# Recognizing a LysR-type helix-turn-helix surface with a minibinder

A protein surface that mixes aromatic rings, positive charges and polar groups poses a problem of compensation. A partner gains by covering nonpolar area, but must replace the hydrogen bonds to water that any buried polar group gives up. Here the surface belongs to a bacterial HTH LysR-type domain-containing protein, and the partner is a helical minibinder of 76 residues.

Target sequence: MEYKTTAKLVIQACDKDLPGVFGHGCVLLLQGIAREHSLNRAAKSMGMAYSKAWRIVNEAEGQLGCKLIERDGARGSTLTPAGERAIAVYEELQADINNVIATKANDLIASIKE

Starting binder: SIVELIRIATEEGNLELVRILIKALIEQLREEHEEIADTEEEKELIADQVGEAVGPFFSNEDVLEIFEELIEDFLQ

Folding the sequences together gives this model.
């Protein structure tokens, strides 16, 4: 029997009072902001309401303890250096997780029948 | 402050008042930015400021829906 095994990384502070997570949805929004210079346009490209996109980013900033985007009424939105680094960190960790799954999952799952 | 009134209205379940107060907050912020005009970039800054002010109340799904409606309309 063949299996398809996946995992999505979620990064979350240990502080239970902080809402939300830093996850893949935020990474997509940040990448959209880097291209579009607008959270609203990034959200629209994903079929997402602005208010949801705003909450995803705001909660991720709370989780990471830093600003990920910078807004300027004249110039629109850009990523902060922390925002660029947050994308890179997330992608590196997710890739490492994917590699572990690709290496180990089928053998481990096959052992269930042993 | 207008944010404190929103908190009280949210606790009382007075959603009609919450809507009125969020509209008032949007207008207050527009007046503070009058010289820059209503560019798309300035509207996003105002929307961010409203979101930061009202965000503490988003655990109330009705307040979140009011925010969503008013901000989407404002950003058009």

The binder presents its third and fourth helices to a site that includes the target's helical residues Asn40, Arg41, Tyr50, Ser51, Trp54 and Arg55, along with the strands and loop from Arg71 to Ser77. All structures and substitution effects are inferred from computation, not measured. Each variant is made from the running best and compared with it.

## 1. E42H/E44H

With E42H/E44H, the binder is predicted to grip the target worse. In the starting design's third helix, Glu42 rests against target Gly73, while Glu44 hydrogen-bonds to target Ser38 and the backbone of Asn40. The variant cannot be placed reliably on the target. Loss of the Glu44 bonds is a plausible cause, but the two substitutions cannot be separated. Neither is kept.

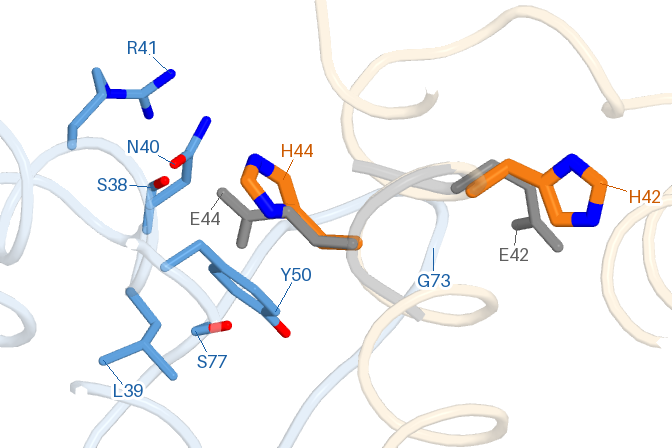
E42H/E44H is laid onto the earlier pose near target Ser38, Asn40 and Gly73, with old side chains gray, new ones orange and target residues blue. Throughout, dashed lines are the polar contacts of just the one model drawn; the text counts only contacts that most of the models share.

## 2. G51W

The substitution G51W is made in the third helix, and the predicted outcome is a decline in binding. Binder Gly51 only grazes target Trp54, and with tryptophan in its place no dependable complex emerges. The helix may pass too close to the target to admit an indole ring. Glycine stays.

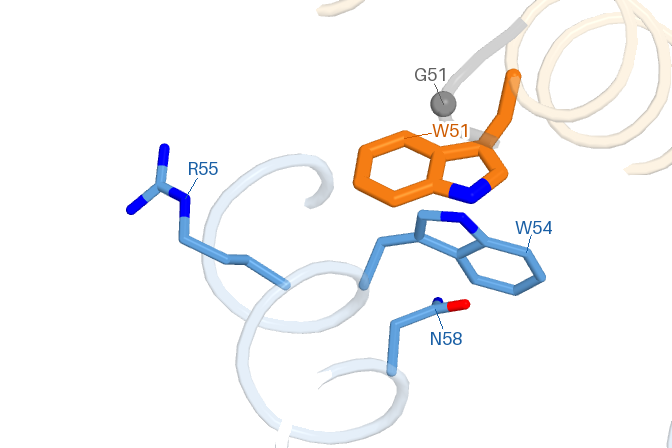
G51W is shown beside target Trp54, Arg55 and Asn58.

## 3. F67A/E68I/L75Y

F67A/E68I/L75Y is evaluated for its effect on binding, and the computed call is unfavorable. On the binder's fourth helix, Phe67 originally brushes target Ser51, Glu68 lies against the same serine, and Leu75 meets target Tyr50. The variant's position is uncertain, so contacts cannot assign the loss to any one substitution. The starting design remains the running best.

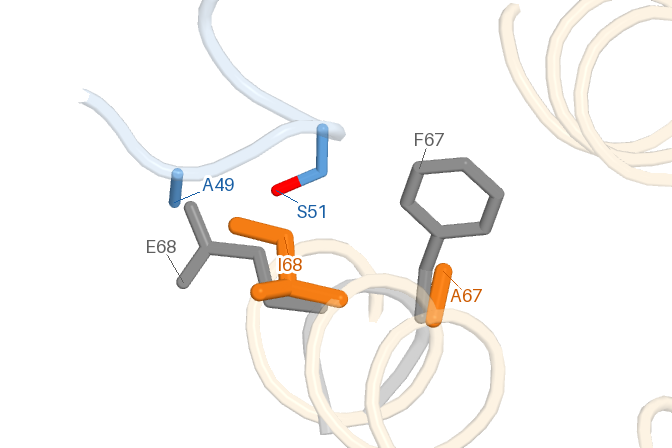
F67A and E68I are laid onto the earlier pose near target Ala49 and Ser51.

## 4. F67W

For the binder carrying F67W, predicted association is strongly favored over the running best. Where binder Phe67 scarcely reaches target Ser51, Trp67 lies against Ser51, Trp54 and Arg55. The larger indole probably fills space left open by the phenyl ring, and its broad, polarizable face suits both an aromatic neighbor and an arginine. F67W is carried forward.

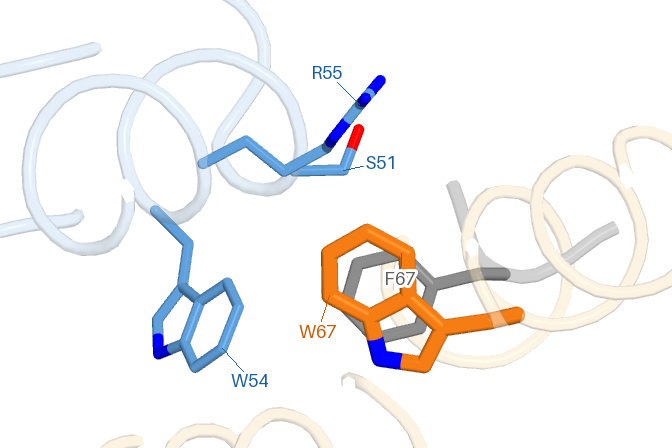
F67W is shown with target Ser51, Trp54 and Arg55.

## 5. E44D

With E44D, the binder is expected to hold the target far less firmly. Binder Glu44 hydrogen-bonds to target Ser38 and the backbone of Leu39 and Asn40. Asp44 still bonds to Ser38 and Asn40 but loses the backbone interactions, and binder Asp48 trades its bond to target Trp54 for one to Tyr50. Since the charge is unchanged, the likely fault is reach: aspartate is a methylene shorter. Glu44 is retained.

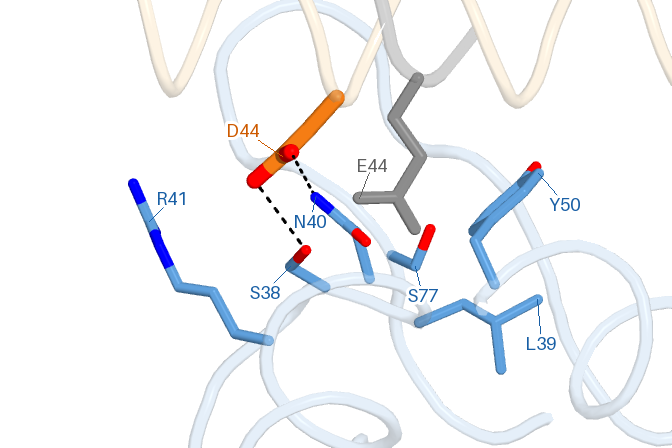
E44D is shown near target Ser38, Leu39 and Asn40.

## 6. D48I

Applied to the running best, D48I strongly disfavors predicted binding. Asp48, in the binder's third helix, hydrogen-bonds to target Trp54 and forms a salt bridge with Arg71. Isoleucine can do neither, and only skims target Tyr50 and Ser77. Binder Glu41 pairs with Arg71 instead, apparently without making up the loss. Asp48 stays.

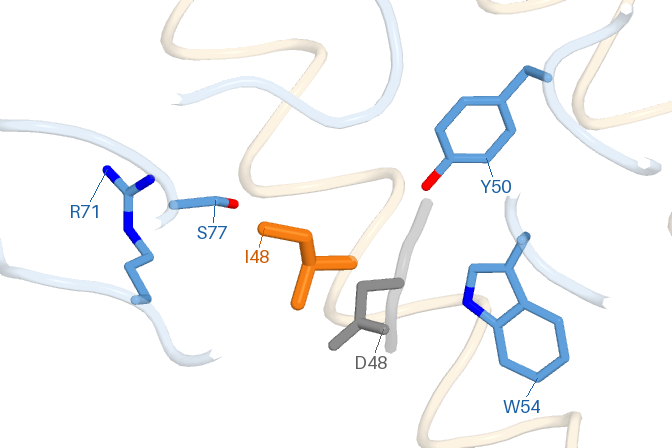
D48I is shown among target Tyr50, Trp54, Arg71 and Ser77.

## 7. E44W/W67M

With E44W/W67M, the modelled grip on the target is far worse. The pair removes both the binder carboxylate that engages the target backbone and the indole that covers target Ser51, Trp54 and Arg55. No reliable arrangement is found, so the cost of each is unknown, although earlier variants suggest that both positions are sensitive. The pair is set aside.

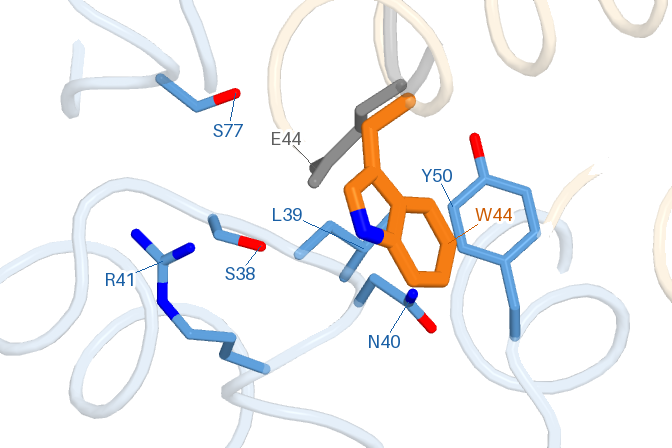
E44W is laid onto the earlier pose near target Ser38, Leu39 and Asn40.

## 8. E42Y/D48W/E72Q

The binder receives E42Y/D48W/E72Q, and predicted binding declines. Binder Trp48 spreads across target Leu39, Trp54, Val57, Asn58, Ile69 and Arg71, but gives up the aspartate's hydrogen bond and salt bridge. Binder Tyr42 adds contact with target Ala74, while Gln72 loses the bonds that Glu72 makes to target Tyr50 and Ser51. Wider contact seems not to repay the lost polar interactions, and the variant is dropped.

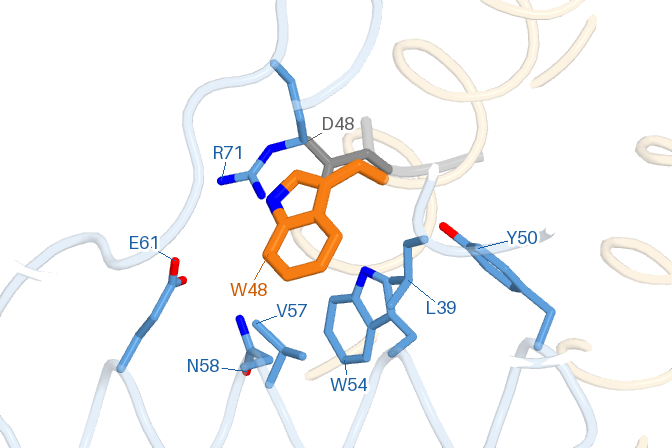
D48W is shown with target Leu39, Trp54, Val57, Asn58 and Arg71.

## 9. G51Y

G51Y is assessed for its effect on binding, and the prediction is strongly unfavorable. An aromatic ring again replaces the binder glycine beside target Trp54, and again the complex cannot be modelled with confidence. Together with G51W, this suggests a shortage of room. The running best is unchanged.

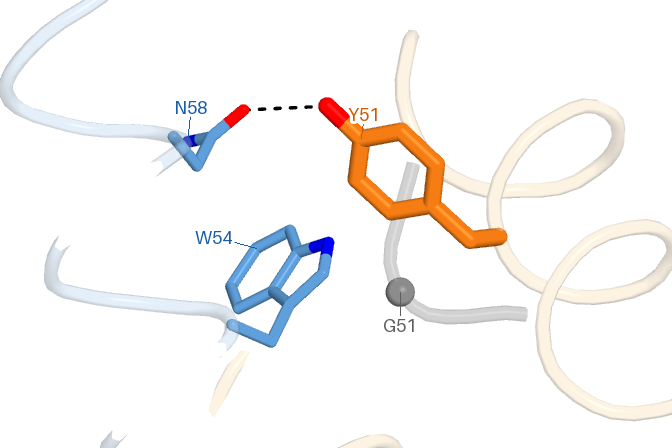
G51Y is shown beside target Trp54 and Asn58.

## 10. G55K/E72D

For the binder carrying G55K/E72D, computed association is favored over the running best. Gly55, in the binder's third helix, has no consistent partner, whereas Lys55 lies along target Trp54 and hydrogen-bonds to Asn58, a natural role for a hydrocarbon chain with a polar tip. Binder Asp72 keeps the glutamate's bonds to target Ser51 and the Tyr50 and Ser51 backbone, and adds close contact with Ser51. Binder Glu52 meanwhile leaves target Lys67 for Trp54 and Asn58. Either substitution could supply the gain, and both are carried forward.

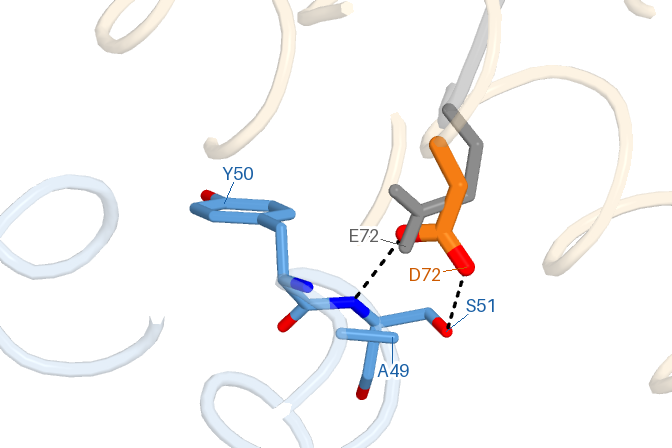
E72D is shown with target Ala49, Tyr50 and Ser51.

## 11. A47V/L75S

With A47V/L75S, the binder is predicted to hold the target much less firmly. Both binder positions touch target Tyr50 before and after. Val47 also reaches target Trp54, Ser75 loses the leucine's contact with target Asn40, and binder Glu52 returns to target Lys67. Crowding by the branched valine or poorer cover by serine could be responsible. Neither is adopted.

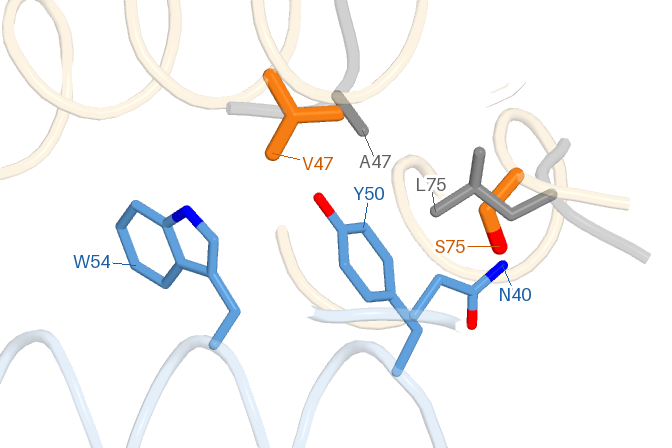
A47V/L75S is shown around target Asn40, Tyr50 and Trp54.

## 12. D48E/F58E/E68Y

Applied to the running best, D48E/F58E/E68Y strongly disfavors modelled binding. Binder Glu48 keeps the salt bridge to target Arg71 but loses the hydrogen bond to Trp54. Binder Glu58 bonds to target Asn58, abandoning the phenylalanine's cover of Trp54 and Arg55. Binder Tyr68 touches both of those residues but forfeits the salt bridge to Arg55. Any of these losses may contribute, and the variant is discarded.

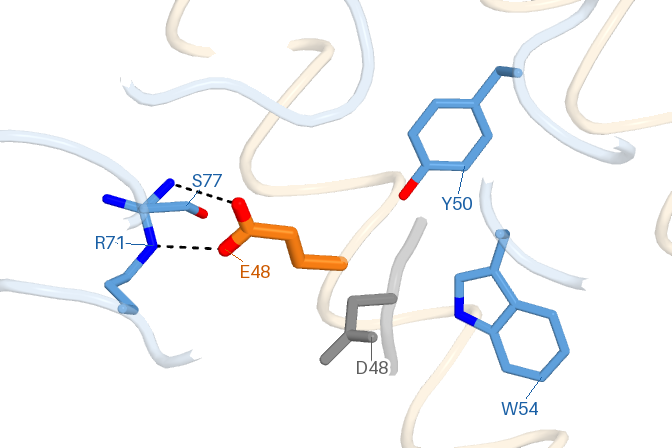
D48E is shown among target Tyr50, Trp54, Arg71 and Ser77.

## 13. E44N/L45F

With E44N/L45F, the binder is expected to grip far worse. Binder Asn44 bonds to target Ser38 and Asn40 but misses the backbone of Leu39 and Asn40. Binder Phe45 meets target Gly73 and Ala74, whereas Leu45 leans on Arg71. The resemblance to E44D suggests insufficient reach again, although the phenylalanine may share the cost. Neither is kept.

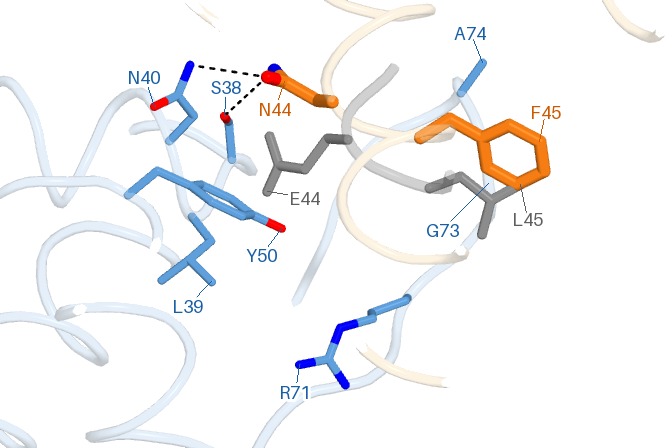
E44N/L45F is shown near target Ser38, Asn40, Arg71, Gly73 and Ala74.

## 14. E52Q

The substitution E52Q is made in the third helix, with essentially no change in predicted binding. Binder Gln52 stays against target Trp54 but loses the hydrogen bond to Asn58. Neither that bond nor the negative charge appears essential, perhaps because binder Lys55 also engages Asn58. Glu52 remains.

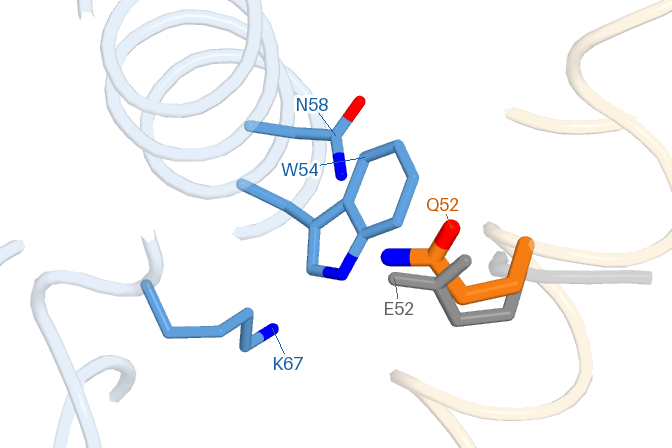
E52Q is shown with target Trp54, Asn58 and Lys67.

## 15. E40H

E40H is evaluated for its effect on binding, and the computed call is neutral. Glu40, early in the binder's third helix, only brushes target Asn40. His40 hydrogen-bonds to target Asn40 and Arg41, and binder Glu41 gains a salt bridge to Arg41. The added contacts bring no evident benefit, possibly because water serves these groups equally well. The running best stands.

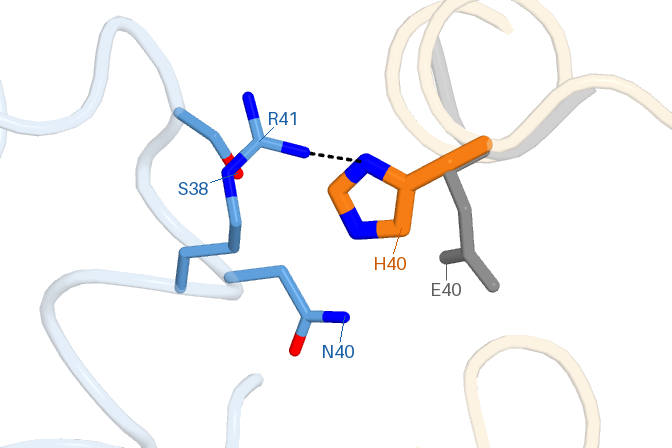
E40H is shown beside target Ser38, Asn40 and Arg41.

## 16. E41A/E42G/L75M

For the binder carrying E41A/E42G/L75M, predicted association is favored over the running best. Binder Glu41 and Glu42 make little contact beforehand. Afterward, binder Ala41 and Ile36 settle against target Gly73, and Gly42 forms a backbone-to-backbone hydrogen bond with it. Smaller side chains plausibly let this target loop come closer. Binder Met75 preserves the leucine's contacts with target Asn40 and Tyr50 and adds a bond from its own backbone to Asn40. The individual contributions are unresolved, and all three are carried forward.

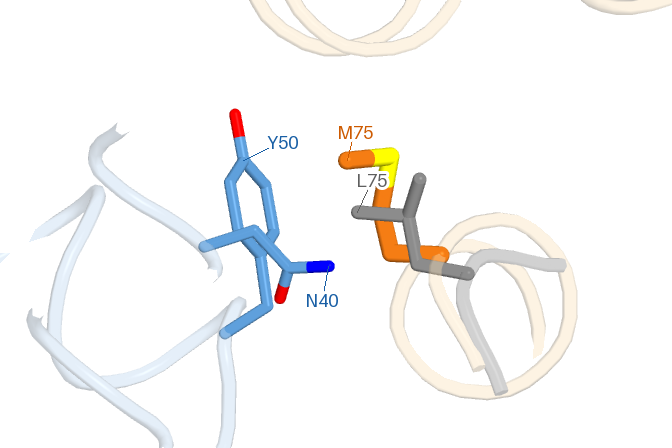
L75M is shown with target Asn40 and Tyr50.

## 17. E40Q/G51L

With E40Q/G51L, the modelled binder holds the target far less firmly. Binder Gln40 loses the salt bridge to target Arg41, Leu51 presses on target Trp54, and binder Ile36, Ala41 and Gly42 all release target Gly73. Given the tolerance of E40H and the cost of other large residues at position 51, the leucine may be displacing the helix, though it is not tested alone. The pair is rejected.

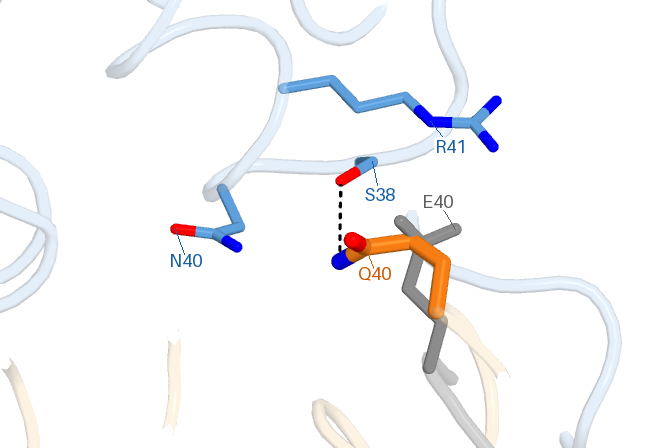
E40Q is shown near target Ser38, Asn40 and Arg41.

## 18. E52R/K55S

Applied to the running best, E52R/K55S is predicted to be about binding-neutral. Binder Arg52 keeps the contacts with target Trp54 and Asn58 and gains a salt bridge to Glu61, but sits near the like charges of Lys67 and Arg71. Binder Ser55 still touches Trp54 but lacks the lysine's bond to Asn58. Gains and losses may cancel, and the running best is retained.

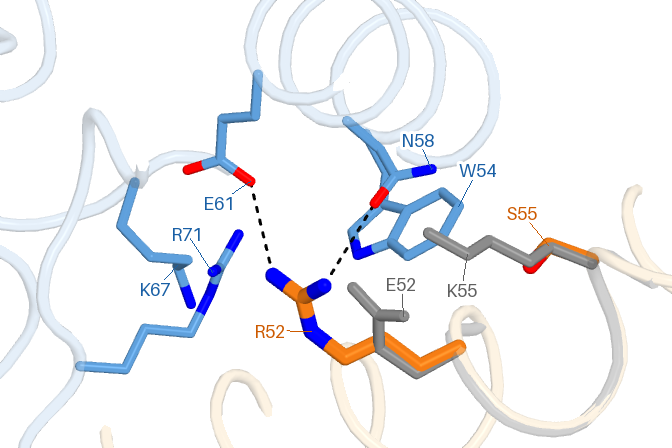
E52R/K55S is shown among target Trp54, Asn58, Glu61, Lys67 and Arg71.

## What the target asks of a binder

The best design overall is variant 16, which carries E41A/E42G/G55K/F67W/E72D/L75M. Its interface is modelled with confidence, and its predicted binding is far better than that of the start.

Final binder: SIVELIRIATEEGNLELVRILIKALIEQLREEHEEIADTEAGKELIADQVGEAVKPFFSNEDVLEIWEELIDDFMQ

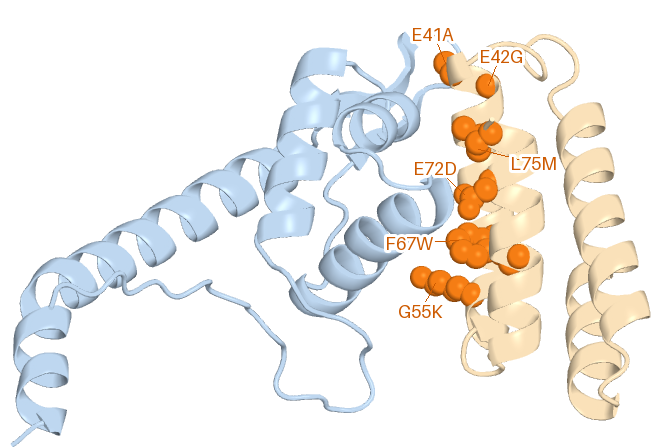
The final complex is shown with the target pale blue, the binder pale orange and side chains that differ from the start as orange spheres.

The predictions favor carboxylates of suitable length on the binder. Glu44 reaches target Ser38 and the backbone of Leu39 and Asn40, while Asp48 links target Trp54 and Arg71. Shortening the first or making the second nonpolar is very costly. At binder position 72, either acid engages the backbone of target Tyr50 and Ser51.

They also favor cover for the target's aromatic residues. Tryptophan at binder position 67 gives the clearest individual gain, joining Phe58 over target Trp54 and Arg55, while binder Ala47, Ile71 and Met75 surround target Tyr50. Binder Lys55 with Asp72, and the small Ala41 and Gly42 with Met75, are supported only as sets.

Binder positions 40 and 52 appear to tolerate some other polar residues. The predictions argue against bulk in place of binder Gly51, and against giving up a well-placed carboxylate merely to touch more of the target.